# Substitutions in a helical minibinder against a bacterial DUF1499 domain protein

The most distinctive residue of this site is a leucine held in a loop of the target, with a lysine on one side and a methionine on the other. It gives a binder a greasy foothold among polar and charged neighbours. The target is a DUF1499 domain-containing protein from bacteria, and the binder is an 87-residue minibinder. Both the structures and the binding outcomes below are computed, the outcomes from interface scores on predicted complexes; none is measured.

Target sequence: MRRTFTLILLLSFCWLTSISPAQASLFSFSGSRPTNLGLHNDRLTECPSTPNCVNSFSSDSTHAIAPLKSSNIEKAFADLKQVIESQPRTKIIESTENYLYAEFTSKLMGFVDDVEFYLDKTSKAIQVRSASRLGESDLGVNRQRIESIRTQLSENVT

Starting design: MVELLTHLKDLFFMQMLLEGEPTEPMLQAGLQILLEGAEDEEDLEDAQEVAEGEFESLEEFRQSVAKVVKKRIAKTERKIAEAEAAQ

Backbone model:
Amino acid sequence: MRRTFTLILLLSFCWLTSISPAQASLFSFSGSRPTNLGLHNDRLTECPSTPNCVNSFSSDSTHAIAPLKSSNIEKAFADLKQVIESQPRTKIIESTENYLYAEFTSKLMGFVDDVEFYLDKTSKAIQVRSASRLGESDLGVNRQRIESIRTQLSENVT
Amino acid sequence: MVELLTHLKDLFFMQMLLEGEPTEPMLQAGLQILLEGAEDEEDLEDAQEVAEGEFESLEEFRQSVAKVVKKRIAKTERKIAEAEAAQ
């Protein structure tokens, strides 16, 4: 008899308070936006020692990744913004003629990866950096993200 | 594949938090995340069963939430394996 009202209260309580703890938890895992990103002497920022970063300027096997190449690299860079925006939970932070910076946020815990692209006319390629803001391991997410974007851009250009 | 790996990383982190003696507010937040993050009807039903349940202790509540997370990890790992096999 008394248990019926307890069930009703639990359901009502969950609905009335459902946004506070979960929203606070998501914001807690986003971390702070790095202040050292961007172009510096026509290069992207080096990866930290942690393996949750790939960078096309890196030469070591942990962090190295091929830049994006295309028969029409300027068109590929122009298409890139739409490719990024087509992906879930993305936010463009900066977009110029030769530089694109976006945040990718995970669905459940709100972890943020910072993803940068630089149209490098000297090398005729798009240089890339994809790095998790927090933690050490990324299960290969940053590398797989760049490879997925490489595939999508090759399908759009060719 | 990227979304599946990202989802798995989130679930592993949640599992780690659940193993660290979470407070009741942390368990409620974790359950709310599982409800909002449900990707199919089975995910939703699993989490709703915990949300509508009654528990005799914080440990029993923790175990019920952890069971949902463990099941979603296994589902996500199977989806990854299936995606890899289809390549």
């Amino acid at each position: 008899m008394r248990r019926t009202f307890t069930l009703i209260l639990l359901l009502s309580f969950c609905w009335l308070t459902s946004i506070s703890p979960a929203q606070a938890s998501l914001f807690s895992f986003s971390g702070s936006r790095p202040t050292n990103l961007g172009l510096h002497n026509d290069r992207l920022t080096e990866c930290p020692s942690t393996p949750n970063c790939v960078n096309s300027f890196s030469s070591d096997s942990t962090h190295a990744i091929a830049p994006l190449k295309s028969s029409n690299i300027e068109k590929a860079f122009a298409d890139l913004k739409q490719v990024i925006e087509s992906q879930p939970r993305t936010k463009i932070i900066e977009s110029t003629e030769n530089y694109l910076y976006a945040e990718f946020t995970s669905k459940l815990m709100g972890f943020v990866d910072d993803v940068e692209f630089y149209l490098d006319k000297t090398s005729k390629a798009i240089q890339v950096r994809s790095a998790s803001r927090l933690g050490e391991s990324d299960l290969g997410v940053n590398r797989q993200r760049i490879e997925s974007i490489r595939t999508q851009l090759s399908e759009n250009v060719t | 594949m990227v979304e599946l790996l990202t989802h798995l990383k989130d679930l592993f982190f949640m599992q780690m938090l659940l193993e660290g003696e979470p407070t009741e507010p942390m368990l409620q937040a974790g359950l709310q995340i599982l409800l909002e993050g449900a990707e199919d009807e089975e995910d939703l039903e699993d989490a709703q069963e915990v949300a509508e349940g009654e528990f005799e202790s914080l440990e029993e509540f923790r175990q019920s939430v952890a069971k949902v997370v463990k099941k979603r990890i296994a589902k996500t790992e199977r989806k990854i394996a299936e995606a890899e096999a289809a390549q």

The leucine is target Leu108, between Lys107 and Met109. In the starting model, helix 1 of the binder supplies most of the interface. Binder His7 and Leu11 rest against Leu108, joined by Ile33 from helix 2, while binder Asp10 hydrogen-bonds to target Ser106 and to the backbone of Lys107, Leu108 and Met109. Nearer the start of the helix, binder Glu3 forms a salt bridge with target Arg89, and Val2 and Leu5 meet target Gln144. The starting design is the first current lead.

## Trial 1: Phe12Leu + Ala38Leu

Phe12, on helix 1, lies against target Leu139. Ala38, in a loop, makes only slight contact with target Lys107. The trial replaces both with leucine.

Computed binding stays about level, and the starting design remains the current lead. Leu12 keeps just a light touch on Leu139, and Leu38 gains nothing firm. The binder shifts in the model, bringing Lys9 against target Phe111 and Ala29 against target Phe27. These new contacts may offset the smaller side chain at position 12.

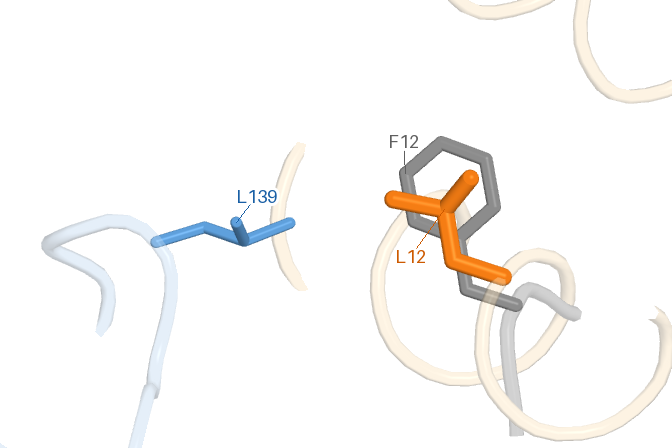
Close-up of Phe12Leu with target Leu139, the old side chain in gray, the new one in orange and the target residue in blue. Only one of the repeated predictions is pictured each time, with dashes for its possible hydrogen bonds; some don't hold up in repeat predictions, and the text doesn't count them.

## Trial 2: Lys9Met + Glu54Trp

Lys9 sits on helix 1 beside target Asp138 and Leu139. Glu54, in a loop, lightly touches target Arg3. The substitutions put methionine at 9 and tryptophan at 54.

The pair falls far behind in the prediction, so the starting design stays in the lead. The model no longer places the binder with confidence, and no new contacts can be read from it. Methionine cannot offer a positive charge to Asp138, which may contribute, but the trial does not separate the two substitutions.

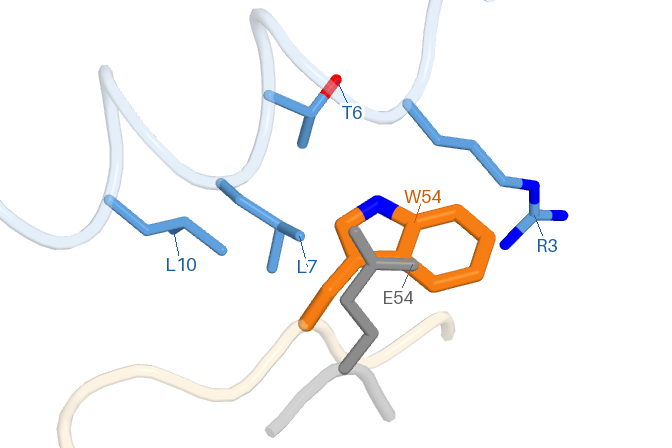
Close-up of Glu54Trp, the variant laid onto the earlier design's pose, with target Arg3, Thr6, Leu7 and Leu10.

## Trial 3: Asp10Val + Ala29Leu

Asp10 is the most heavily bonded residue in helix 1, with hydrogen bonds to target Ser106 and to the backbone of Lys107, Leu108 and Met109. Ala29, on helix 2, has no steady contact with the target. Valine replaces the first and leucine the second.

A large predicted loss follows, and the current lead is unchanged. The predicted placement becomes unreliable. Valine's side chain cannot form hydrogen bonds, so losing that polar network is a likely reason, although Ala29Leu could also play a part.

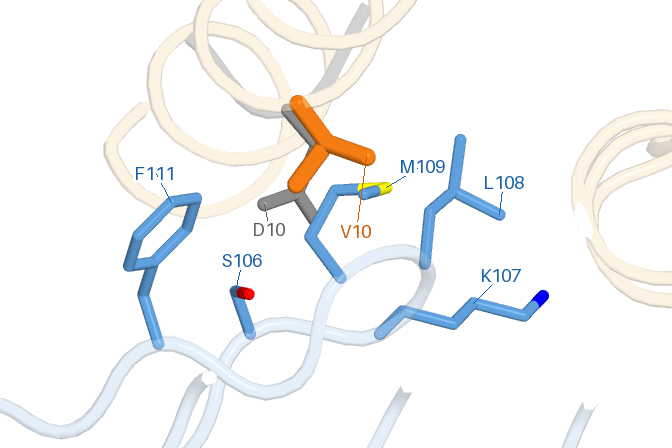
Close-up of Asp10Val, the variant laid onto the earlier design's pose, with target Ser106, Lys107, Leu108, Met109 and Phe111.

## Trial 4: Glu3Lys + Thr6Asn

Glu3 packs against target Pro88 and pairs its negative charge with Arg89. Thr6, one turn further along the helix, rests on target Ser106. Here lysine takes position 3 and asparagine position 6.

The double variant is expected to reduce affinity severely, and the starting design is kept. No dependable binding arrangement emerges from the model. Glu3Lys sets a positive charge where Arg89 already carries one, and repulsion is a plausible cause; the share due to Thr6Asn remains unknown.

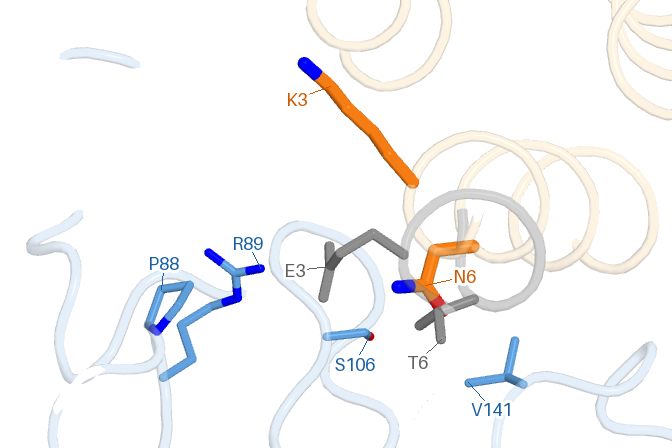
Close-up of Thr6Asn and Glu3Lys with target Pro88, Arg89, Ser106 and Val141.

## Trial 5: Ala29Asp + Ile33Gln

Both positions are on helix 2. Ala29 has no steady partner on the target, whereas Ile33 packs against Leu108. The trial makes both side chains polar, with aspartate at 29 and glutamine at 33.

No real change appears in the prediction, and the starting design still leads. Asp29 now packs on target Leu26 and hydrogen-bonds to the backbone of Phe27, while Gln33 only grazes Lys107 and Leu108. The pose moves, and Lys9 reaches Phe111. The contacts gained may balance the greasy contact given up at position 33.

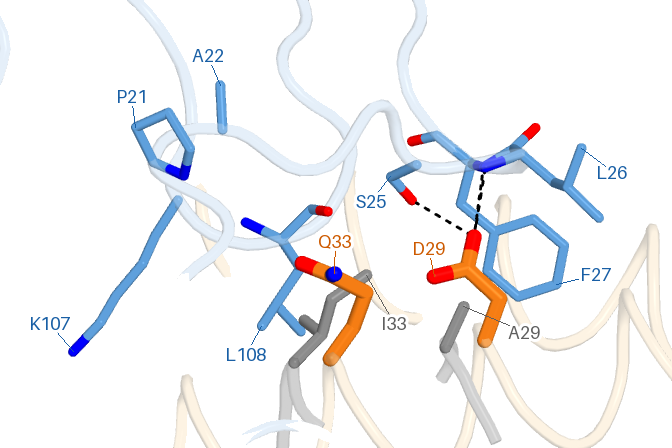
Close-up of Ile33Gln and Ala29Asp with target Pro21, Ala22, Ser25, Leu26, Phe27, Lys107 and Leu108.

## Trial 6: Val2Thr + Gln32Arg

Val2, near the start of helix 1, packs against target Gln144 and Arg145. Gln32, on helix 2, has no lasting contact. Threonine and arginine replace them.

Computed binding goes down sharply; the current lead stands. The variant has no trustworthy pose from which to trace the loss. Threonine is close to valine in size but more polar, so weaker greasy packing is one possibility. The added positive charge at position 32 is another, and the trial cannot choose between them.

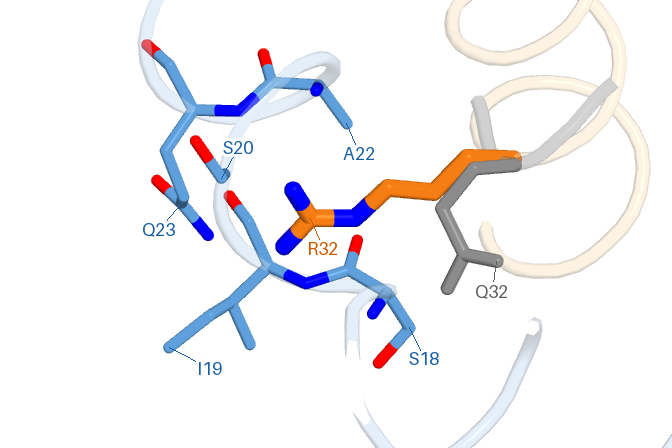
Close-up of Gln32Arg, the variant laid onto the earlier design's pose, with target Ser18, Ile19, Ser20, Ala22 and Gln23.

## Trial 7: His7Lys + Phe13Leu

His7 packs on target Leu108. Phe13, further along helix 1, fills a greasy patch made by target Phe29, Met109 and Phe111. The substitutions are lysine at 7 and leucine at 13.

This pair comes out far behind, leaving the starting design in front. Lys7 makes only glancing contact with Leu108, yet Leu13 still meets all three of Phe13's partners. The pose shifts, and Gln32 picks up target Ile19. The contact list alone does not explain so large a loss; the missing aromatic ring at position 13 may matter, but His7Lys is present too.

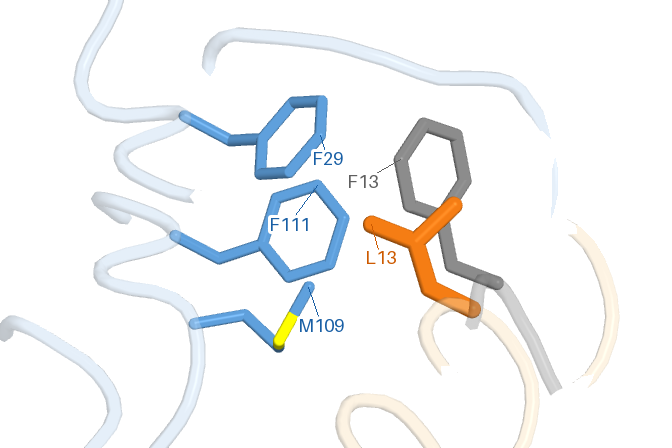
Close-up of Phe13Leu with target Phe29, Met109 and Phe111.

## Trial 8: Leu5Glu + Glu36Gln

Leu5 packs on target Gln144 from helix 1, and Glu36, on helix 2, has no steady contact. Glutamate enters at 5 and glutamine at 36.

The result is a plain predicted loss, and the lead does not change hands. Glu5 gains a hydrogen bond to Gln144 while still packing on it, Gln36 brushes Lys107, and Ala29 reaches Phe27. On paper the contacts improve. One inference is that putting a charge in place of a greasy side chain costs more than the new bond returns, though Glu36Gln may contribute.

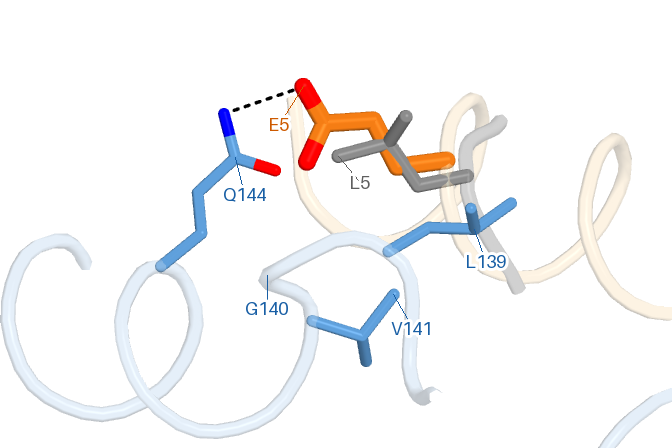
Close-up of Leu5Glu with target Leu139, Gly140, Val141 and Gln144.

## Trial 9: Phe13His + Glu36Val

Phe13 again starts against target Phe29, Met109 and Phe111, and Glu36 again lacks a steady partner. This time histidine goes in at 13 and valine at 36.

The prediction shows no meaningful difference, so the starting design is retained. His13 keeps only Phe111 of the three partners, and Val36 finds none. Elsewhere the shifted binder places Ala29 on target Phe27 and Leu31 on target Leu9, and the backbone of Gly53 hydrogen-bonds to target Thr6. Histidine is smaller and more polar than phenylalanine but still aromatic, which may help it hold on to Phe111.

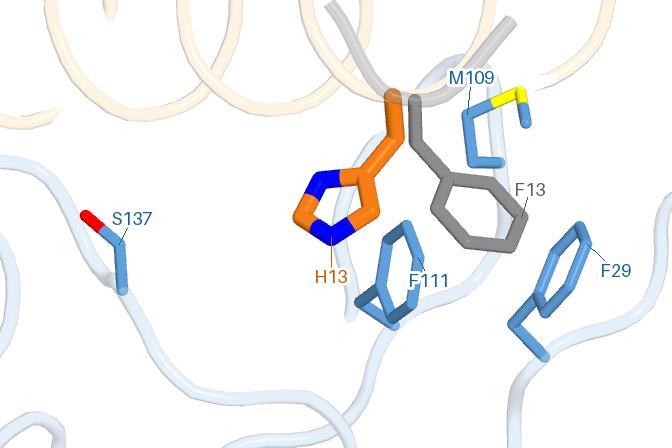
Close-up of Phe13His with target Phe29, Met109, Phe111 and Ser137.

## Trial 10: Ile33Gln + Glu54Gly

Ile33 packs on target Leu108, and Glu54 lightly touches target Arg3. The trial returns glutamine to position 33, now alongside glycine at 54.

Predicted affinity holds steady, and so does the current lead. In a shifted pose, Gln33 packs on Phe27 instead of Leu108, and Gly54 lies close to target Arg2, Arg3 and Thr6 without firm contact. The exchange of one greasy partner for another may be why the substitution at 33 costs little.

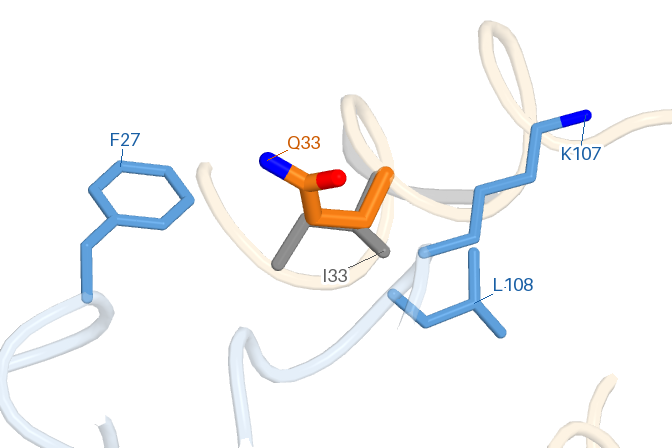
Close-up of Ile33Gln, the old binder laid onto the new pose, with target Phe27, Lys107 and Leu108.

## Trial 11: Leu8Ile + Ala38Gly

Leu8 packs on target Leu139 from helix 1, and Ala38 lightly touches target Lys107 from its loop. Isoleucine and glycine are the replacements.

Affinity is expected to drop heavily, and the starting design keeps its place. Confidence in the modelled pose disappears. Isoleucine is as greasy as leucine but branches differently, so a poorer fit at position 8 is possible. Neither substitution is isolated, and the contacts offer no firmer explanation.

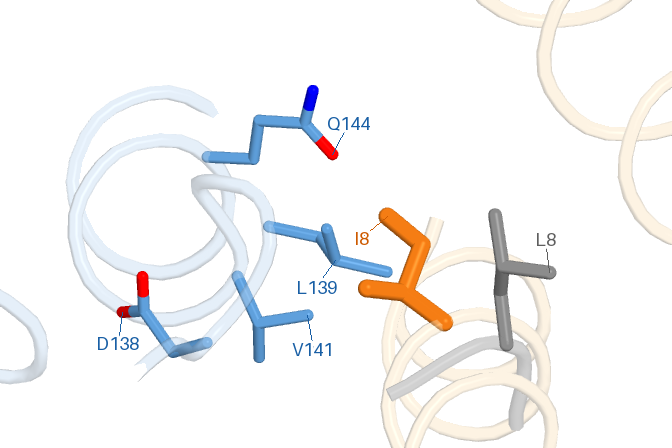
Close-up of Leu8Ile with target Asp138, Leu139, Val141 and Gln144.

## Trial 12: Phe13Leu + Leu17Ile

Phe13 occupies the patch of target Phe29, Met109 and Phe111; Leu17, one turn on, lightly touches the first two. Leucine is tried again at 13, with isoleucine at 17.

The prediction again puts the variant far behind the starting design, which continues as the lead. No settled pose is available for comparison. Phe13Leu has now accompanied two large losses with different partners, while the aromatic histidine held level. That pattern fits a need for an aromatic ring, without proving it.

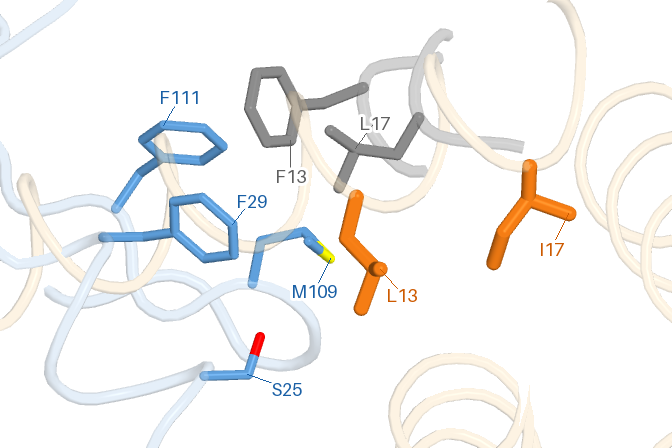
Close-up of Phe13Leu and Leu17Ile, the variant laid onto the earlier design's pose, with target Ser25, Phe29, Met109 and Phe111.

## Trial 13: Leu11Tyr + Glu39Asp

Leu11 packs on target Leu108, and Glu39, in a loop, brushes target Lys107. Tyrosine replaces the leucine, and aspartate the glutamate.

A steep predicted loss leaves the starting design in the lead. The modelled interface is too uncertain to yield new contacts. Tyrosine is larger and carries a polar hydroxyl, so it may suit the place beside Leu108 poorly. Glu39Asp keeps the charge on a shorter side chain, and its effect cannot be separated.

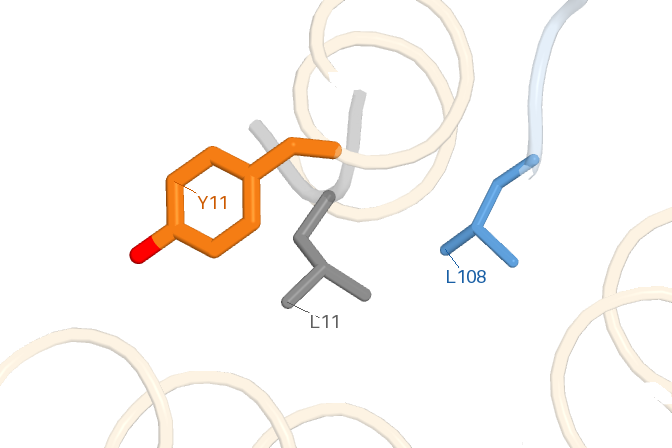
Close-up of Leu11Tyr, the variant laid onto the earlier design's pose, with target Leu108.

## Trial 14: Thr6Ser + Ser64Ala

Thr6 packs on target Ser106. Ser64, on helix 4, has no steady contact with the target. The substitutions are serine at 6 and alanine at 64.

The pair comes out ahead in the prediction and becomes the current lead, so both substitutions are carried forward. Ser6 itself has only faint contact with Ser106 and Val141, and Ala64 has none. The gains are elsewhere: Lys9 packs on Phe111, Met26 on target Leu26, and Ala29 on Phe27. These may account for the improvement, but which substitution brings it about is unresolved.

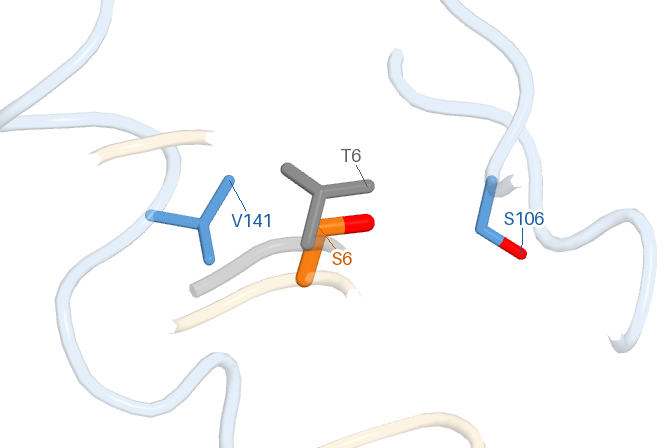
Close-up of Thr6Ser with target Ser106 and Val141.

## Trial 15: His7Thr + Glu84Lys

In the new lead, His7 still packs on target Leu108, and Glu84, on helix 4, stands clear of the target. Threonine and lysine replace them, on top of Thr6Ser and Ser64Ala.

Computed binding goes up again, and this variant takes over as the current lead. Yet Thr7 only skims Leu108, Lys84 touches nothing steadily, and the shifted pose loses Met26's contact with Leu26. The contacts therefore do not explain the gain, and it belongs to the pair rather than to either substitution.

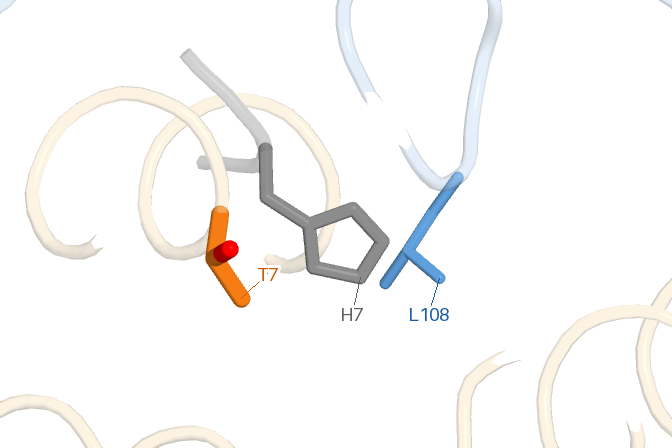
Close-up of His7Thr with target Leu108.

## The final design

The overall best is the variant from Trial 15, which carries Thr6Ser, His7Thr, Ser64Ala and Glu84Lys. It is predicted to bind better than the starting design, with a confident modelled interface.

Final design: MVELLSTLKDLFFMQMLLEGEPTEPMLQAGLQILLEGAEDEEDLEDAQEVAEGEFESLEEFRQAVAKVVKKRIAKTERKIAEAKAAQ

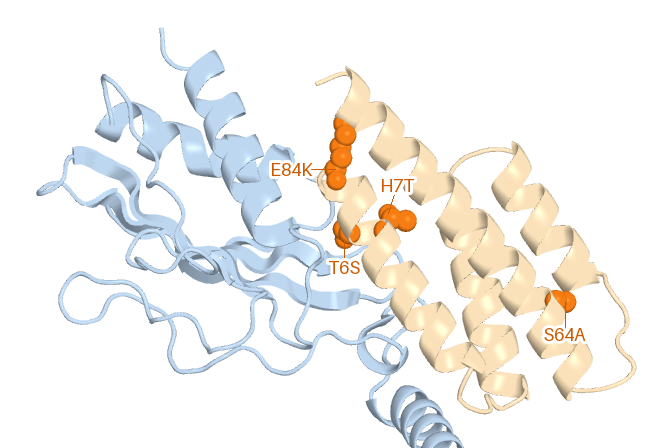
The whole final complex, with the target in pale blue, the binder in pale orange and the side chains that differ from the start as orange spheres.

## What this target wants from a binder

The predictions favor a first helix that combines greasy packing with a few well-placed polar groups. Position 10 holds an aspartate that hydrogen-bonds to Ser106 and the loop backbone through Met109. Position 3 holds an acid facing Arg89, and position 9 a lysine beside Asp138. Replacing any of them coincided with a large predicted loss, always with a second substitution present. A positive charge facing Arg89 is best avoided.

Greasy side chains suit positions 2, 5, 8 and 11, which meet Gln144, Leu139 and Leu108. The changes tried there all came with predicted losses, even when Glu5 gained a hydrogen bond. Position 13 appears to want an aromatic residue against Phe111: histidine held level, whereas leucine twice accompanied a large loss.

Other places are more forgiving. Leucine at 12 and glutamine at 33 appeared in pairs that held level. Small hydroxyl side chains at 6 and 7 belong to the final design, while asparagine at 6 and lysine at 7 appeared in losing pairs. Position 7 evidently does not need firm packing on Leu108. The helix 4 substitutions lie away from the target, and their own contribution remains unknown.